User: The target is a lipocalin-like domain-containing protein from Cytophagales.

Target sequence: MTRLLFLLFGLALSAAQCEADVDPELSKLDGKWIMYKIGVGYPPPNGPTELVPTEKETLEIDAKERTLIRKVNGVVTESTKIEIGDHPKSSPNPRLALVFLESKTYSFLRIDETKGEISLYQKCPLEAELADGGTFYYKKQ

Starting minibinder: STVEVPLPDGRRLRVPEEAALALQRVAAMEQIPFSSLMRVGDSAFIRLRRDGRTLVRADGRVFELLKQPDGSVVLRELSPAEQ

Computed backbone of the complex, before any changes:
């Protein structure tokens, strides 16, 4: 009796864990995005502070499946599970980050819902902090 | 919470475990879009270069991260003149 109840309880928990939970912040990222601007991390004197992308880069984010697909000129260059939340290395103030689970890296994230825009800071290993990195700006398609 | 990483000359380098993990992730990166500086705790400082060269400062010593033809990674200590 007790062993059977644990088995049935375990199966129920597994079924519940298979149902998708949508994080409210992650739901704001759902959809297709195209890179339109690059912020230069440490521009040289008299150099540009912003660049126009020379390649077509898109992000396809599925908030329900918690996945991101990156394409460059139509070719998939990244397919990964993602997580969103405050990264523990964000000092002095918490900063929202997107975590790329396959590479164990993160990017600080900004969301502008009014403009339909997001930005991602240059990827950094989870164990580290990055300075002078570029920022990549995407617009909702 | 340190690990040993072998050097090409047979000596071993002790580094913080989190720095070793960060180095593994950097070595797996295919592209570094902008030259940048990475800090791993208070113990390691990594200069990521767009051209694929990576310099590591740890324990007051400076190394270059080298990716071998077989895909493995080693650290080569730089002389003061190379720094």
């Amino acid at each position: 009796m007790t062993r059977l109840l644990f088995l049935l309880f375990g199966l129920a928990l597994s079924a519940a864990q298979c149902e998708a939970d949508v994080d409210p912040e992650l739901s704001k990222l759902d959809g297709k995005w195209i890179m339109y601007k690059i912020g230069v991390g440490y521009p040289p004197p008299n150099g540009p502070t912003e660049l126009v992308p020379t390649e077509k880069e898109t992000l396809e984010i599925d908030a329900k499946e918690r996945t991101l697909i990156r394409k460059v000129n139509g070719v998939v260059t990244e397919s990964t599970k993602i997580e969103i939340g405050d990264h523990p290395k964000s000092s002095p103030n918490p900063r929202l980050a997107l975590v790329f689970l396959e590479s164990k890296t993160y990017s600080f994230l900004r969301i502008d819902e009014t403009k339909g825009e997001i930005s991602l800071y240059q990827k950094c290993p989870l164990e580290a902090e990055l300075a002078d990195g570029g920022t990549f700006y995407y617009k909702k398609q | 919470s340190t690990v040993e990483v072998p050097l090409p000359d047979g000596r071993r380098l002790r580094v913080p475990e989190e720095a070793a993990l960060a180095l593994q992730r950097v070595a797996a990166m295919e592209q570094i879009p902008f030259s940048s500086l990475m800090r791993v705790g208070d113990s390691a400082f990594i200069r990521l270069r767009r051209d694929g060269r990576t310099l590591v400062r740890a324990d007051g010593r400076v190394f270059e991260l080298l990716k071998q033809p077989d895909g493995s990674v080693v650290l080569r200590e730089l002389s003061p003149a190379e720094q």

Advisor: All structures and binding effects discussed here are computed, not measured.

User: Quick check on the binder substitution E18F: gain, loss, or wash?

Advisor: A large predicted loss. Glu18, in the binder's first helix, rests against target Glu127. With phenylalanine there, the binder cannot be placed reliably, so the cause is unclear.

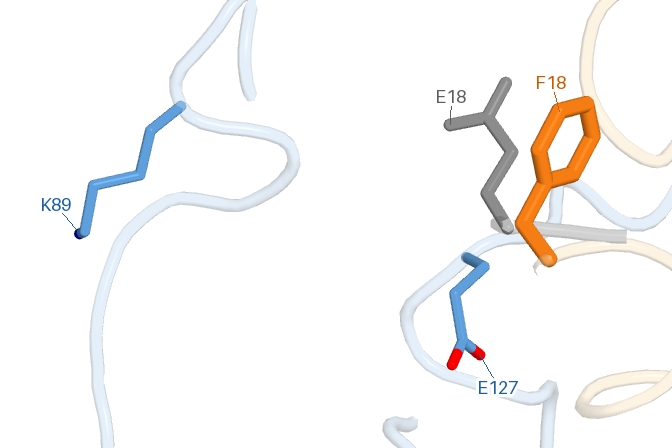
E18F, with the old side chain gray, the new one orange, and target Lys89 and Glu127 blue. Dashes in these pictures mark polar contacts in a single prediction; some don't hold up in repeat predictions, and the text doesn't count them.

User: Is the binder worse after V40R than the baseline is?

Advisor: Yes, it is predicted to bind far worse. Binder Val40, on strand 3, only grazes target Glu127 and Ala128. A long, charged arginine may fit poorly, but there is no dependable complex to confirm that.

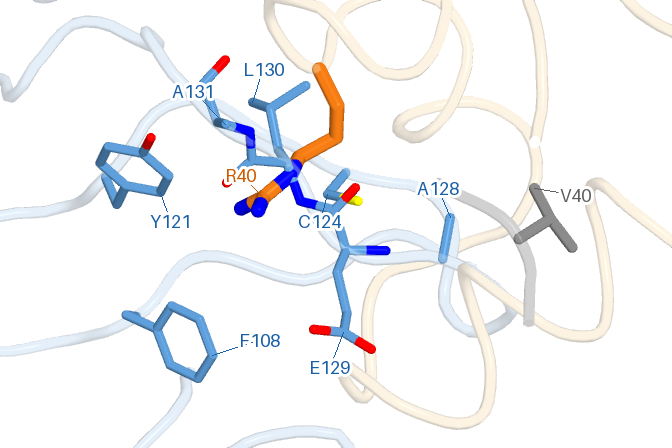
V40R laid onto the baseline's pose, near target Cys124, Ala128 and Leu130.

User: Which direction does affinity move with R39D?

Advisor: Sharply downward, as modelled. Binder Arg39 pairs its backbone with target Glu129 and forms a salt bridge to it. Aspartate leaves no trustworthy pose, plausibly because the two acids repel each other.

User: And back on the starting design, is F34S a gain, loss, or wash?

Advisor: A predicted wash. Phe34, in a binder loop, lies against target Ile38, Val40, Gly134 and Phe136. Serine gives these up but hydrogen-bonds to the backbone of target Tyr42, as binder Arg50 now does too, which may compensate.

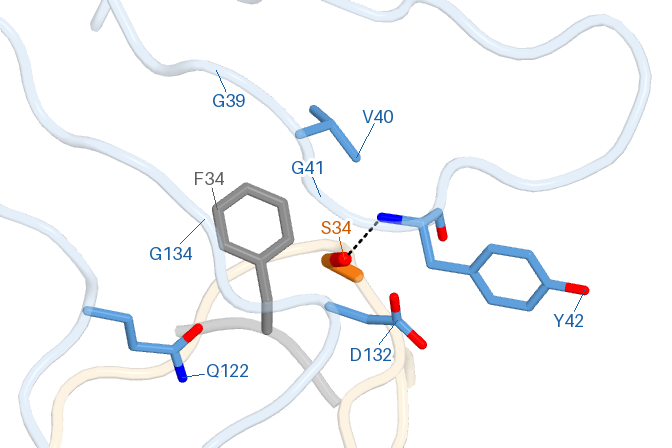
F34S, with target Val40, Tyr42 and Gly134.

User: Give me a call on M38A with R49H: keep, cut, or indifferent?

Advisor: Cut; predicted binding worsens greatly, and the pose becomes uncertain. Binder Met38 nestles against target Cys124, Pro125, Ala128 and Leu130, while binder Arg49 has no lasting contact. Alanine probably leaves a gap, though neither substitution is tested alone.

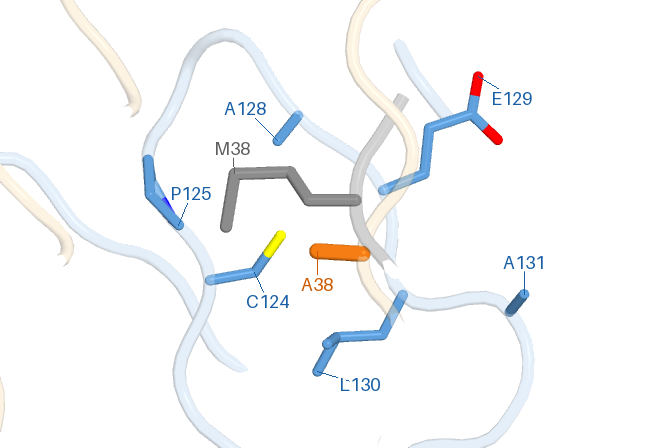
M38A, with target Cys124, Pro125, Ala128 and Leu130.

User: Taking R39D as the next candidate, is it a gain, loss, or wash?

Advisor: A large predicted loss. The acid on binder strand 3 cannot replace arginine's salt bridge to target Glu129. The starting design remains the baseline.

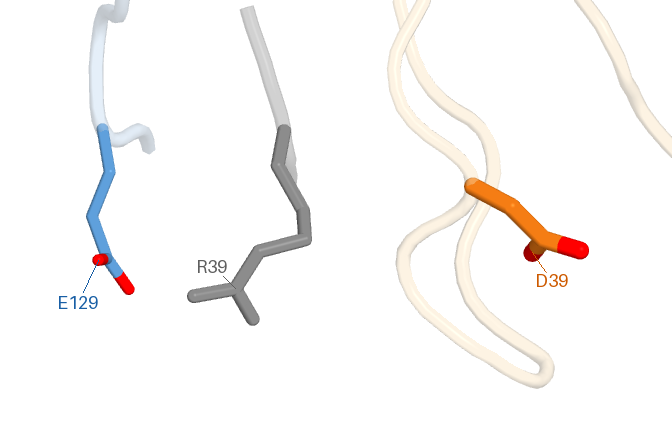
R39D laid onto the baseline's pose, beside target Glu129.

User: Does M38F make a worse binder than the baseline?

Advisor: No, it is predicted to bind far better and becomes the baseline. Phenylalanine retains methionine's contacts with target Cys124, Pro125 and Leu130. Binder Val26 now reaches target Pro125, and binder Met29 reaches target Lys123 and Cys124, although binder Pro33 and Phe34 lose some contacts. The rigid ring may seat this target loop more snugly.

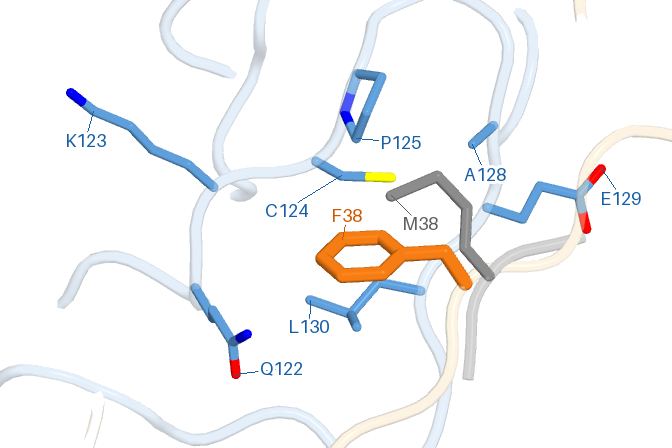
M38F, with target Lys123, Cys124, Pro125 and Leu130.

User: Which way does affinity move with S35Q plus S36A?

Advisor: Downward, in the prediction. Binder Gln35 leans on target Tyr42, which serine only brushed, but binder Ala36 loses serine's hydrogen bond to target Gln122. That loss may outweigh the new contact.

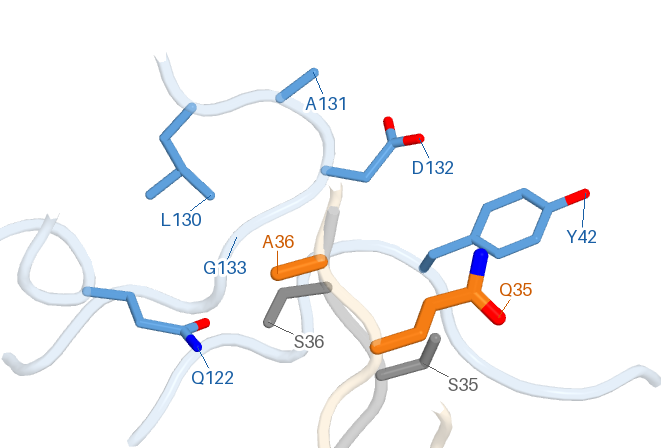
S35Q and S36A, with target Tyr42, Gln122 and Asp132.

User: Your call on S35Q alone: keep, cut, or indifferent?

Advisor: Indifferent; computed binding is flat despite the contact with target Tyr42, so it is not adopted. This points to S36A as the liability in the previous candidate.

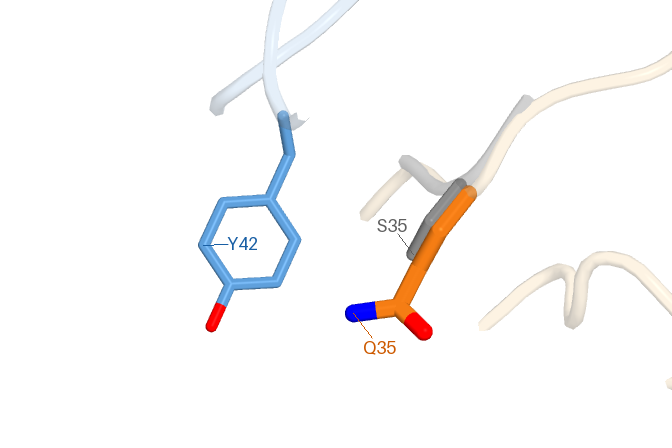
S35Q beside target Tyr42.

User: Quick check on I32S: gain, loss, or wash?

Advisor: A predicted wash. Ile32, in the binder loop, sits against target Gln122, while serine scarcely reaches it. That contact appears dispensable.

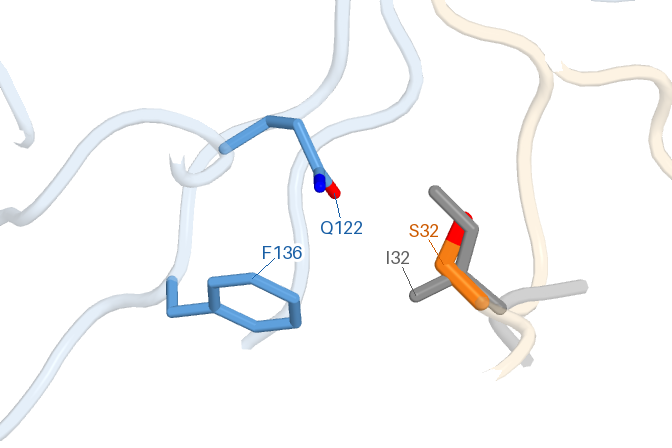
I32S, with target Gln122 and Phe136.

User: Is the binder worse than the baseline after R25N?

Advisor: Yes, far worse, as modelled. From the first helix, binder Arg25 forms a salt bridge with target Glu127 and hydrogen-bonds to the backbone of target Lys104. Asparagine keeps only the contact with target Pro125, probably lacking the reach and charge for the rest.

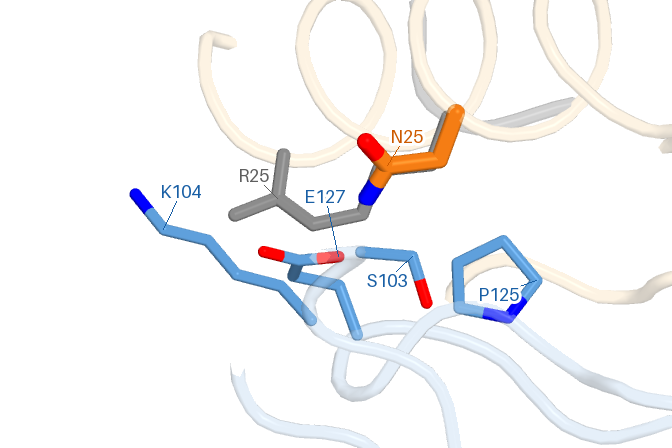
R25N, with target Lys104, Pro125 and Glu127.

User: Where does affinity go with R57E?

Advisor: Nowhere; it is expected to stay put. Neither arginine nor glutamate at this site on binder strand 5 steadily engages the target.

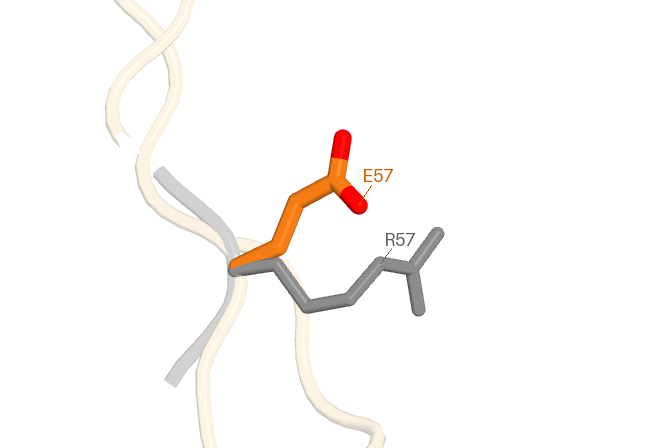
R57E, with no target residue close enough to draw.

User: Keep, cut, or indifferent on S35G with R39Y?

Advisor: Indifferent; predicted binding is level. Binder Gly35 stays peripheral, while binder Tyr39 preserves the backbone pairing with target Glu129 and lies against it and Leu130. A positive charge therefore seems optional here, even though aspartate fares badly.

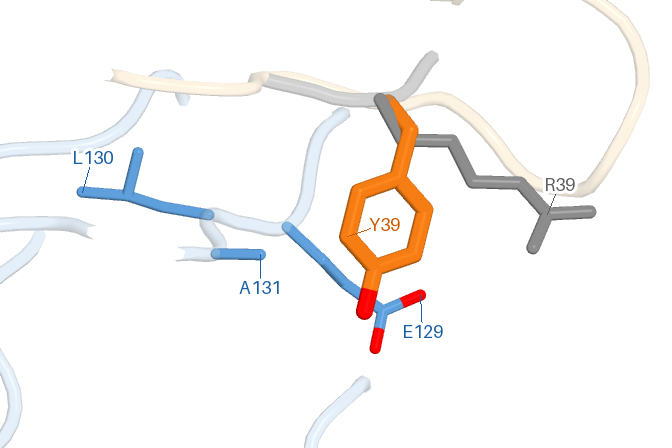
R39Y, with target Glu129, Leu130 and Ala131.

User: V26I with F34E: gain, loss, or wash?

Advisor: A large computed loss. Binder Ile26 meets target Pro125 as valine did, but binder Glu34 loses the ring's close fit with target Val40, Gly134 and Phe136. Since serine was tolerated earlier, charge beside this hydrophobic patch may be the trouble, though V26I could contribute.

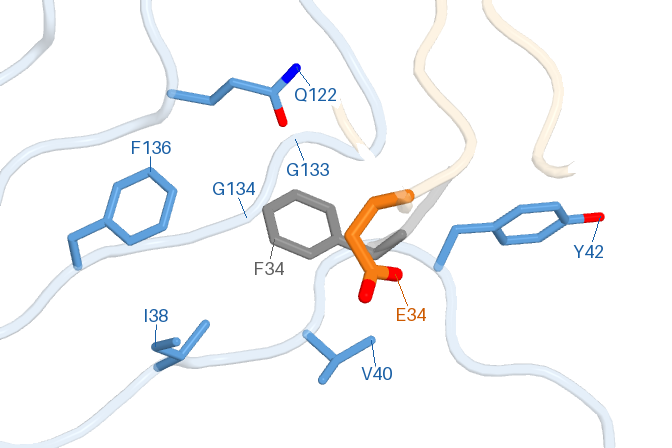
F34E, with target Val40, Tyr42 and Phe136.

User: Is a candidate with E30L and I32D worse than the baseline?

Advisor: Yes, it is predicted to bind much worse. The binder loop loses Glu30's salt bridge to target Arg70 and Ile32's contact with target Gln122. Given the harmless I32S, the broken bridge or the added aspartate is the likelier cause.

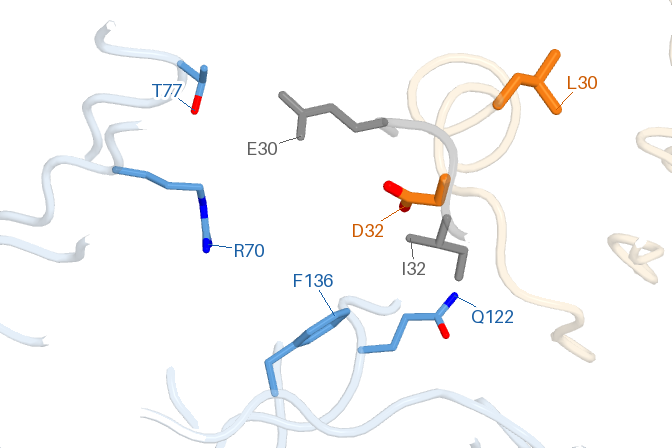
E30L and I32D, with target Arg70 and Gln122.

User: Which direction does affinity take with S35Q plus A58V?

Advisor: Upward, as modelled, and both join the baseline. Binder Gln35 again meets target Tyr42, and binder Val40 gains contact with target Glu127. S35Q alone was flat, so A58V seems to matter, alone or in combination. Its contacts do not explain why: neither alanine nor valine there, on strand 5, steadily touches the target.

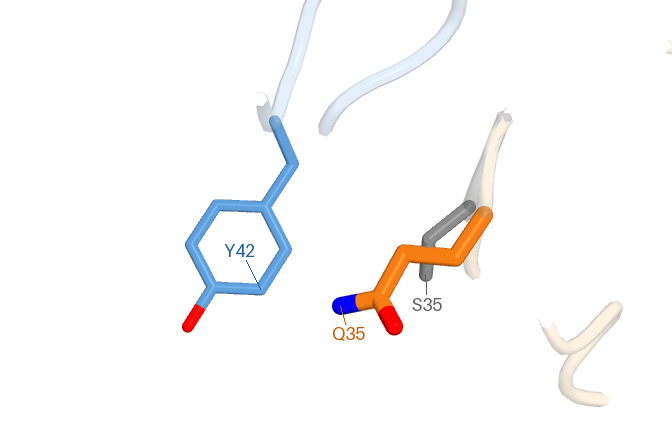
S35Q next to target Tyr42.

User: Give me a call on S36A now: keep, cut, or indifferent?

Advisor: Indifferent; predicted binding is flat, so serine stays. The hydrogen bond to target Gln122 gives way to simple packing, while binder Leu37 gains a backbone hydrogen bond with target Asp132. That may offset a loss that seemed costly earlier.

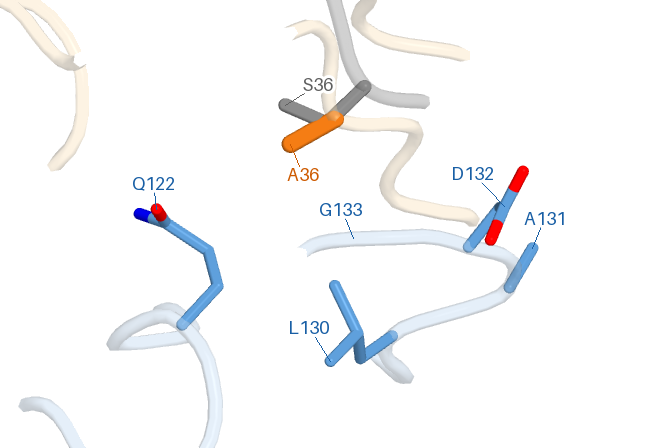
S36A, with target Gln122, Ala131 and Asp132.

User: Quick check on F38I: gain, loss, or wash?

Advisor: A wash, by prediction. Binder Ile38 still covers target Pro125 and Leu130 but misses Cys124. A branched hydrophobic side chain apparently serves about as well as the ring.

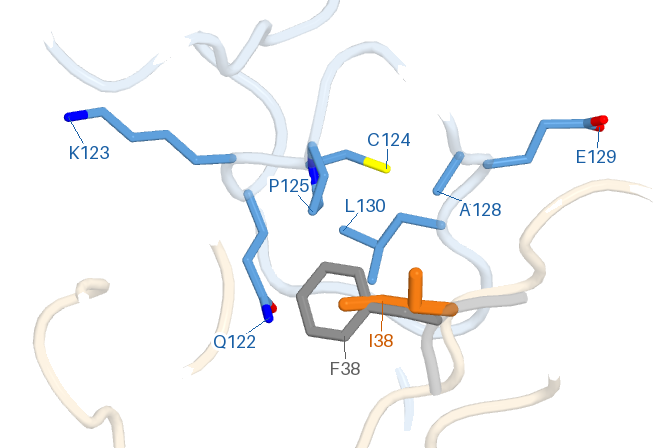
F38I, with target Cys124, Pro125 and Leu130.

User: Do E18L and F34L together make the binder worse?

Advisor: Yes, modelled binding is far worse. Binder Leu18 still touches target Glu127, while binder Leu34 keeps target Val40 and Phe136 but loses Ile38 and Gly134. Binder Glu30's bridge to target Arg70 also disappears. Either substitution could be responsible.

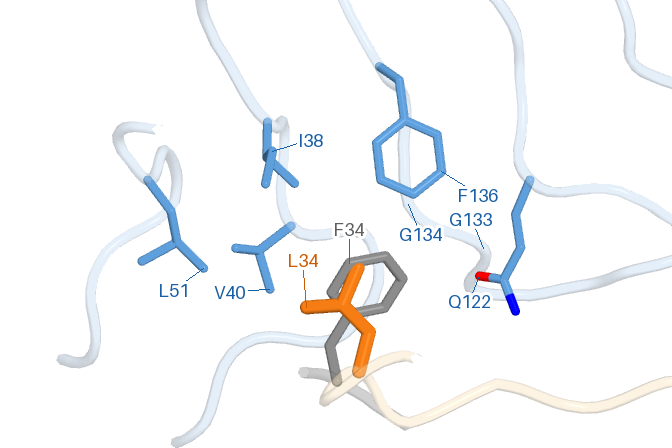
F34L, with target Ile38, Val40, Gly134 and Phe136.

User: Which design is best overall?

Advisor: The one carrying S35Q, M38F and A58V. It has a confidently modelled interface and is predicted to bind far better than the start.

Its sequence: STVEVPLPDGRRLRVPEEAALALQRVAAMEQIPFQSLFRVGDSAFIRLRRDGRTLVRVDGRVFELLKQPDGSVVLRELSPAEQ

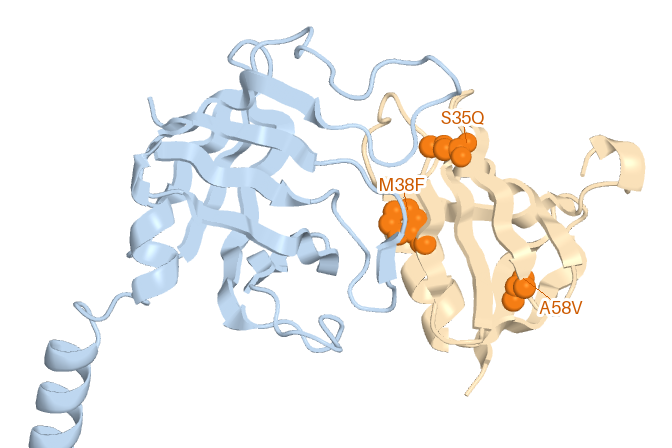
The final complex, with the target pale blue, the binder pale orange and the substituted side chains as orange spheres.

User: What does this target want from a binder?

Advisor: The predictions favor hydrophobic cover for the target loop around Pro125 and Leu130. Phenylalanine or isoleucine at binder position 38 provides it, with binder Ala22, Val26 and Met29 alongside. They also favor a long, positive Arg25 reaching target Glu127. Binder positions 37 and 39 pair backbones with target Ala131 and Glu129, and position 39 accepts arginine or tyrosine.

Binder Glu18 and Glu30 are safest retained, and Gln35 with Val58 is favored as a pair. Binder Phe34 covers the patch around target Val40 and Phe136, though serine is tolerated in the starting design. The value of binder Ser36's hydrogen bond seems to depend on the surrounding sequence.

In the binder, the predictions argue against phenylalanine at 18, asparagine at 25, aspartate at 39 and arginine at 40. Alanine at 38, acids at 32 or 34, and leucine at 18, 30 or 34 are also suspect, but on the evidence of paired substitutions only.